# Substitutions in a nanobody against rice Dicer homolog 3b

The target is the DRBM domain of endoribonuclease Dicer homolog 3b from Oryza sativa subsp. japonica.

Target sequence: LALPPYRELLELCSHIGCFLNSKCTSKGEEVIIEMSLQLRDELLVAQGHDRNKKRAKAKAASRILADLKQ

Starting nanobody, numbered sequentially along the chain: EVQLLESGGGEVQPGGSLRLSCAASGFTVSDYYMSWYRQAPGKQREWVSIIFSSGRTAYAESVKGRFTISRDNAKNTLYLQMSSLRAEDTAVYYCARLVNGKSAYLSGPGAPYWGQGTLVTVKP

In silico complex, binder last:
Amino acid sequence: LALPPYRELLELCSHIGCFLNSKCTSKGEEVIIEMSLQLRDELLVAQGHDRNKKRAKAKAASRILADLKQ
Amino acid sequence: EVQLLESGGGEVQPGGSLRLSCAASGFTVSDYYMSWYRQAPGKQREWVSIIFSSGRTAYAESVKGRFTISRDNAKNTLYLQMSSLRAEDTAVYYCARLVNGKSAYLSGPGAPYWGQGTLVTVKP
């Protein structure tokens, strides 16, 4: 029943109009995702890195969600 | 049973203040993202403010600096303090419980719960 972290952030933005961006960079076998959530006046930024892009994206999203949840 | 009961609406002159309350039962407000929305006659419902379970807040640009969202966890109640009210703030204000990471999708199981609304009228 829990959403994947990236999906939760997308759903949030559909409800309140925040803006979610991600930027993918590769270094060797690592994928680095830098994710930003624009909460009107506040910008939340986090990175995730993993060999797998999906896991890197999930890590970045989870770090942003931690700031929203504690 | 989940319930949200808004109160505190009324008529006010431009520049005036009101505090809206949303008494919640059937869940703990601090576990959820809680939000205020409003709907003016003939317009679509629009988002006003949110308080996250962390306590972090965000506001629509049209109300920033004039409205403050807060909660009282002991009373399980959400508030919207409105000041410097303008005619364009006239609307029915709704309290909403949104889903957090502990719950299902915002639009699926655990979809937002809405209160009945409370009317705010700012006289011309």

All structures and binding outcomes described here are computed rather than measured.

## CDR3 and the target's N-terminal end

Design 1 makes the substitution Y105F. Against the running best, here the starting nanobody, it roughly ties on predicted affinity. Binder Tyr105 only grazes target Leu1, and phenylalanine only grazes target Ala2. The hydroxyl that distinguishes the two side chains seems to contribute little, and the substitution is not kept.

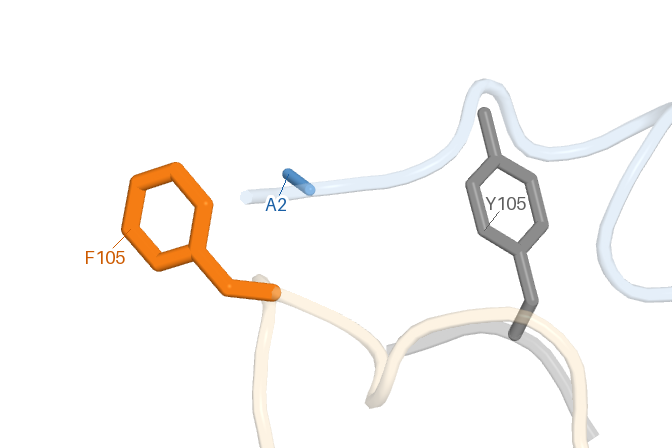
Y105F near target Ala2, with the old binder laid onto the new pose, the old side chain in gray, the new one in orange and target residues in blue. Throughout, dashed lines are the polar contacts of just the one model drawn; the text goes by what most predictions agree on, which may be fewer bonds.

For design 2, S103V, the predicted affinity declines sharply. Binder Ser103 makes marginal contact with target Ala2, and with valine the complex cannot be modelled reliably. So slight a contact does not explain so large a loss. The loop may accommodate a β-branched side chain poorly, and serine stays.

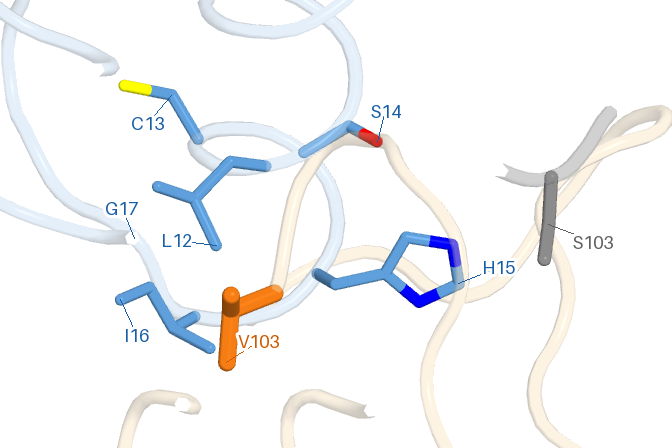
S103V laid onto the earlier design's pose, with target residues Leu12 through Gly17.

## CDR2 and CDR1 around target Leu68 and Lys69

Design 3, F52V, is predicted to associate with the target less readily than the running best. In the binder's CDR2, Phe52 rests against a hydrophobic patch formed by target Leu12, Leu39 and Leu68. The variant has no dependable placement, plausibly because valine is too short to cover this patch. Phenylalanine is retained.

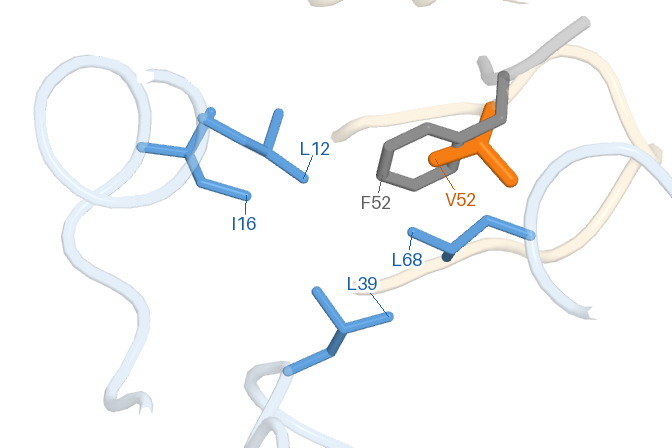
F52V among target Leu12, Ile16, Leu39 and Leu68.

Design 4 introduces S53I, and the prediction is that it enhances binding. Binder Ser53 only brushes target Leu68 and Lys69, whereas isoleucine lies against Lys69 and forms a main-chain hydrogen bond with the backbone of Leu68. A larger side chain can probably make better use of the lysine's hydrocarbon stem. In CDR3, binder Leu98 also gains contact with target His15, and binder Asn100 gains a backbone hydrogen bond to target Lys69. This design becomes the running best.

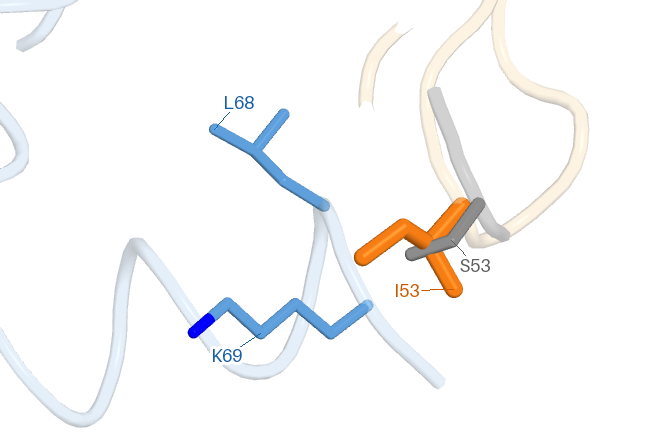
S53I beside target Leu68 and Lys69.

When I53Q is put into that binder to give design 5, predicted affinity for the target rises. Glutamine keeps the contact with target Lys69 but gives up isoleucine's backbone hydrogen bond. Its methylene groups and polar tip may suit a lysine, which likewise has a nonpolar stem and a hydrophilic end.

The benefit may also come from shifts nearby. Binder Tyr33 now leans on target Glu8, binder Ala58 meets target Leu39, and binder Arg56 hydrogen-bonds to the backbone of target Asp67. Meanwhile, binder Ser54 loses its own bond to that backbone and its packing against target Leu68. Gln53 is carried forward.

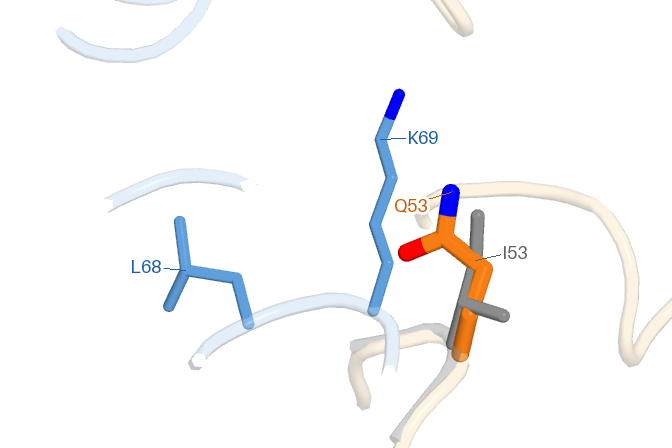
I53Q beside target Leu68 and Lys69.

Design 6 carries Y33Q and loses heavily to the running best on predicted affinity. In the binder's CDR1, Tyr33 hydrogen-bonds to target Glu8 and nestles against Glu8, Leu12 and Lys69. With glutamine, no convincing complex emerges. An amide can form hydrogen bonds, but it probably cannot reproduce the reach and broad surface of the ring. Tyrosine stays.

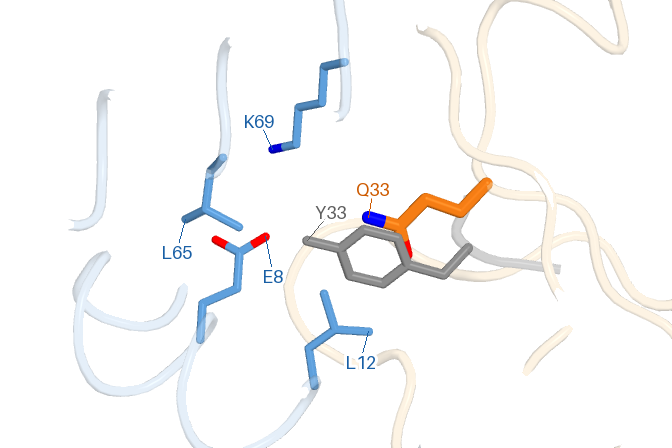
Y33Q with target Glu8, Leu12, Leu65 and Lys69.

## CDR3 at target His15, and the middle of CDR2

For design 7, V99P, the computed affinity improves. Binder Val99 contacts target Glu11, whereas proline sits against target His15, one helical turn further along. Proline offers a compact nonpolar ring to the histidine and restricts the backbone, which may steady CDR3. The gain comes even though binder Tyr33 loses its packing against target Glu8 and binder Gly110 loses a backbone hydrogen bond to His15. The running best now contains Gln53 and Pro99.

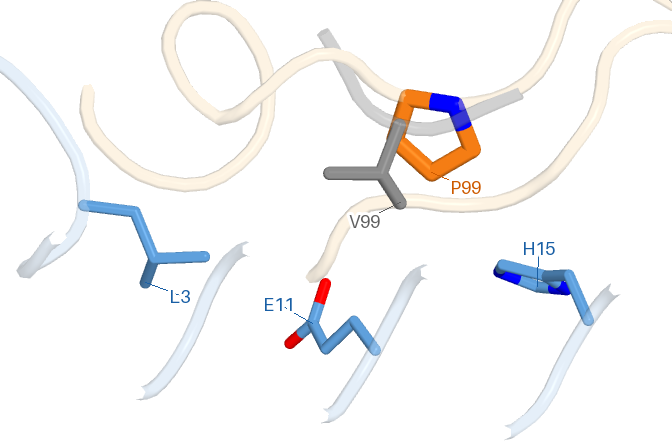
V99P with target Leu3, Glu11 and His15.

Design 8, Q53Y, is expected to associate far less readily than the running best. Binder Gln53 lies along target Lys69, but the tyrosine variant cannot be placed with confidence. Since isoleucine and glutamine both rank above serine, the site seems to welcome moderate size while lacking room for a rigid aromatic ring. Glutamine is retained.

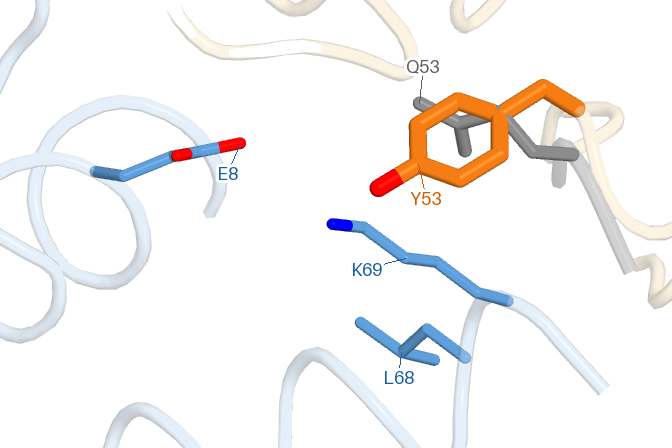
Q53Y with target Glu8, Leu68 and Lys69.

Design 9 introduces P112L, which is predicted to do little to binding. Binder Pro112, in CDR3, rests on target His15, while leucine makes only glancing contact with it. The looser fit may matter little because binder Leu98 and Pro99 also meet this histidine. The running best is unchanged.

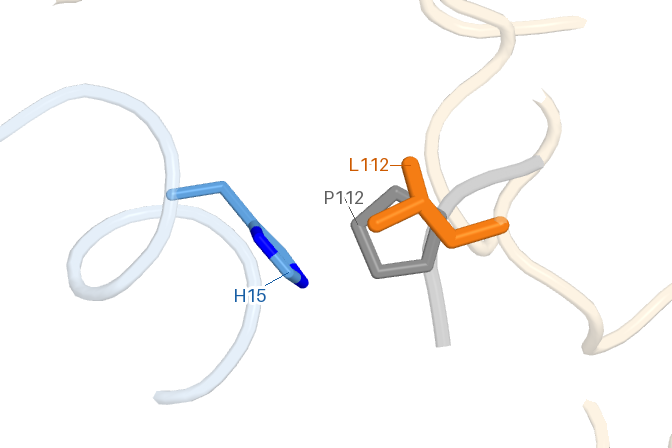
P112L beside target His15.

When F52I is put into the binder in design 10, modelled affinity falls steeply. In the running best, binder Phe52 presses against target Leu39 and Leu68, and with isoleucine the binding geometry becomes uncertain. Isoleucine, like valine, is hydrophobic but β-branched, so the patch appears to need a particular shape as well as a nonpolar surface. Phe52 stays.

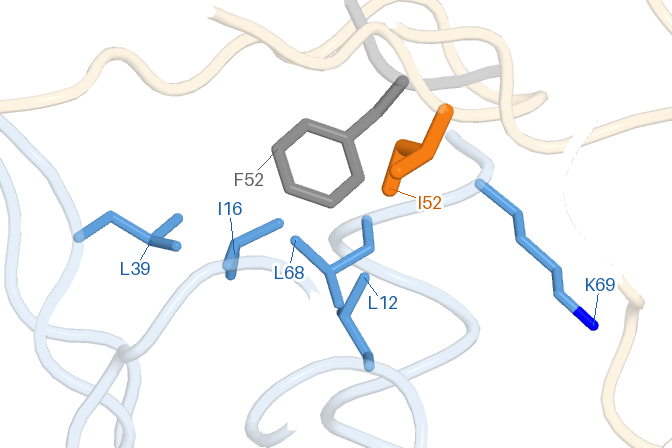
F52I among target Leu12, Ile16, Leu39, Leu68 and Lys69.

## Contacts with target Arg40 and Leu1

Against the running best, design 11, Y59Q, approximately ties on predicted affinity. Tyrosine and glutamine at this binder CDR2 position both merely skim target Arg40, which suggests that the ring does little at the interface. The neighbouring binder Ala58 loses contact with target Leu39 at no evident cost. The substitution is not adopted.

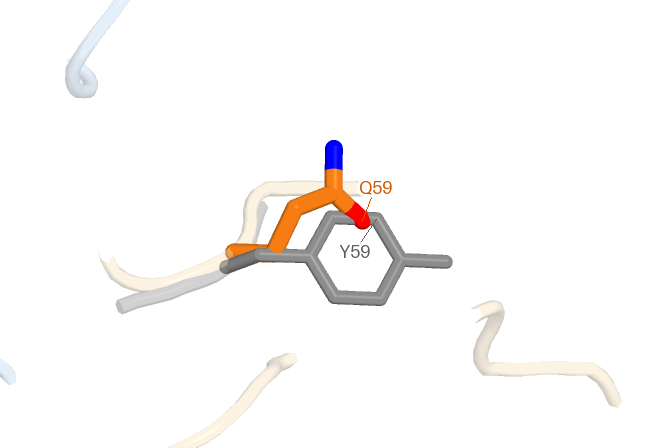
Y59Q, with no target residue close enough to be drawn.

For design 12, Y105P, the predicted affinity holds steady. In the running best, binder Tyr105 now rests against target Leu1, whereas proline makes no lasting contact with the target. Leu1 lies in a loop at the very end of the modelled chain, where mobility may make packing worth little. Tyr105 remains.

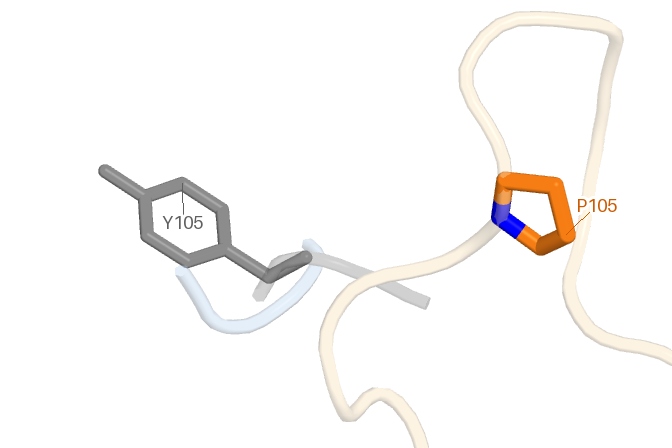
Y105P, with the old binder laid onto the new pose and no target residue within drawing range.

Design 13 repeats Y105F, now alongside Gln53 and Pro99, and is predicted to associate about as readily as the running best. The binder's contact from this position to target Leu1 again disappears, with nothing stable in its place. Taken with the proline result, this suggests that neither the hydroxyl nor the ring is needed. The running best stands.

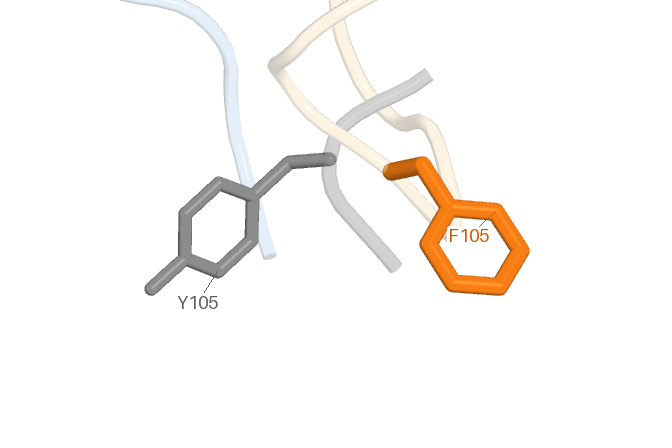
Y105F, with the old binder laid onto the new pose and no target residue near enough to show.

## CDR1 and CDR2 against the target's leucines

Design 14 introduces Y33I, and the prediction is that it greatly reduces binding. Binder Tyr33 hydrogen-bonds to target Glu8 while lying against target Leu12 and Lys69, and the isoleucine variant yields no trustworthy complex. Glutamine offers polarity and isoleucine offers hydrophobic bulk, but the site seems to require both, as combined in a hydroxyl-bearing ring. Tyrosine is kept.

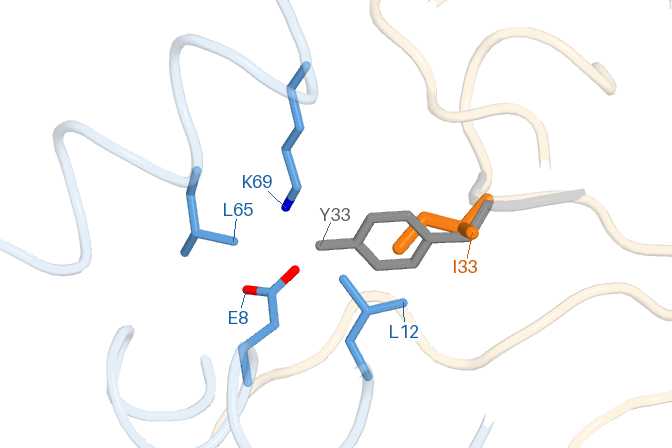
Y33I laid onto the earlier design's pose, with target Glu8, Leu12, Leu65 and Lys69.

When F52Y is put into the binder in design 15, computed affinity falls sharply. Binder Phe52 fits against target Leu39 and Leu68, and adding only a hydroxyl leaves the complex without a reliable model. That group probably crowds the nonpolar patch or is buried without a hydrogen-bonding partner. The substitution is discarded.

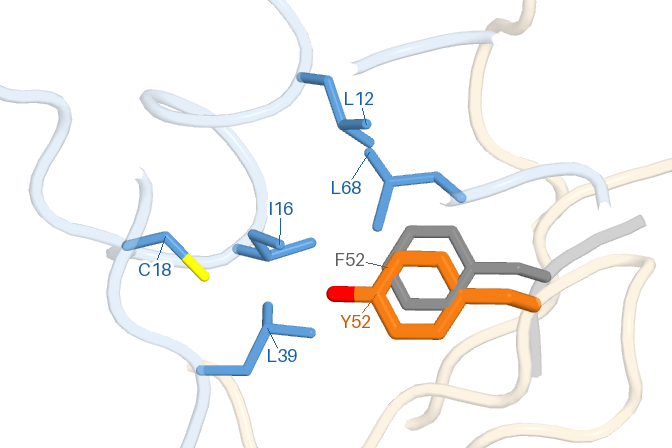
F52Y among target Leu12, Ile16, Cys18, Leu39 and Leu68.

Against the running best, design 16, F52L, loses by a wide margin on predicted affinity. The binder's new leucine still meets target Leu68 but lacks phenylalanine's contact with target Leu39, and it is not kept. One interpretation covers every substitution at this position: the aliphatic side chains cannot span the patch, and tyrosine brings a hydroxyl that does not fit it.

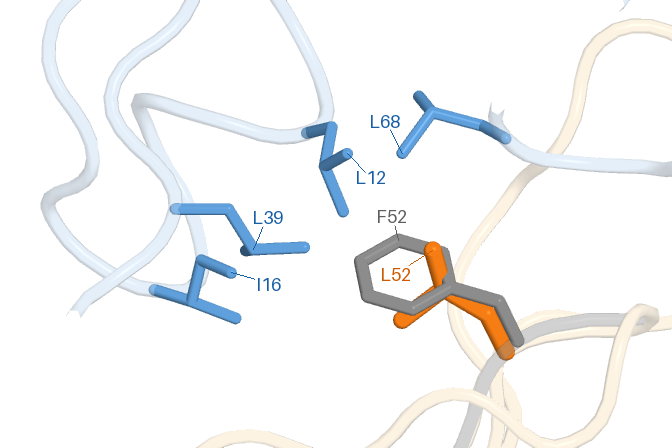
F52L among target Leu12, Ile16, Leu39 and Leu68.

## The whole interface

The best of the series is design 7, which differs from the start by S53Q and V99P. Its predicted binding is far better than that of the starting nanobody, and its interface is modelled with confidence.

Final sequence: EVQLLESGGGEVQPGGSLRLSCAASGFTVSDYYMSWYRQAPGKQREWVSIIFQSGRTAYAESVKGRFTISRDNAKNTLYLQMSSLRAEDTAVYYCARLPNGKSAYLSGPGAPYWGQGTLVTVKP

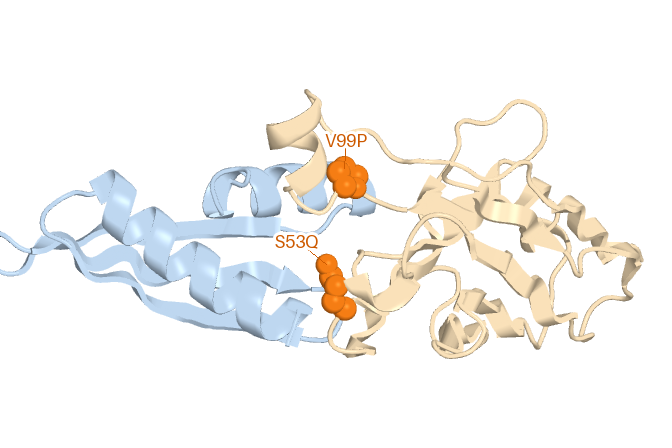
The final complex, with the target in pale blue, the binder in pale orange and the S53Q and V99P side chains as orange spheres.

The predictions favor a binder anchored by Phe52 and Tyr33. Position 52 needs a nonpolar aromatic ring across target Leu39 and Leu68. Position 33 needs a ring against target Leu12 and Lys69, with a hydroxyl for Glu8. Among the residues tried, flexible, polar glutamine is preferred at binder position 53 beside target Lys69, and proline at binder position 99 against target His15.

Around these positions, binder Trp47 and Ile50 cover target Ile16, and binder Arg56 and Lys64 form salt bridges with target Glu42 and Asp41, respectively, although no substitution tests their importance. Binder positions 59, 105 and 112 tolerate the changes tried without gaining from them. The predictions argue against aliphatic residues or tyrosine at 52, glutamine or isoleucine at 33, tyrosine at 53 and valine at 103.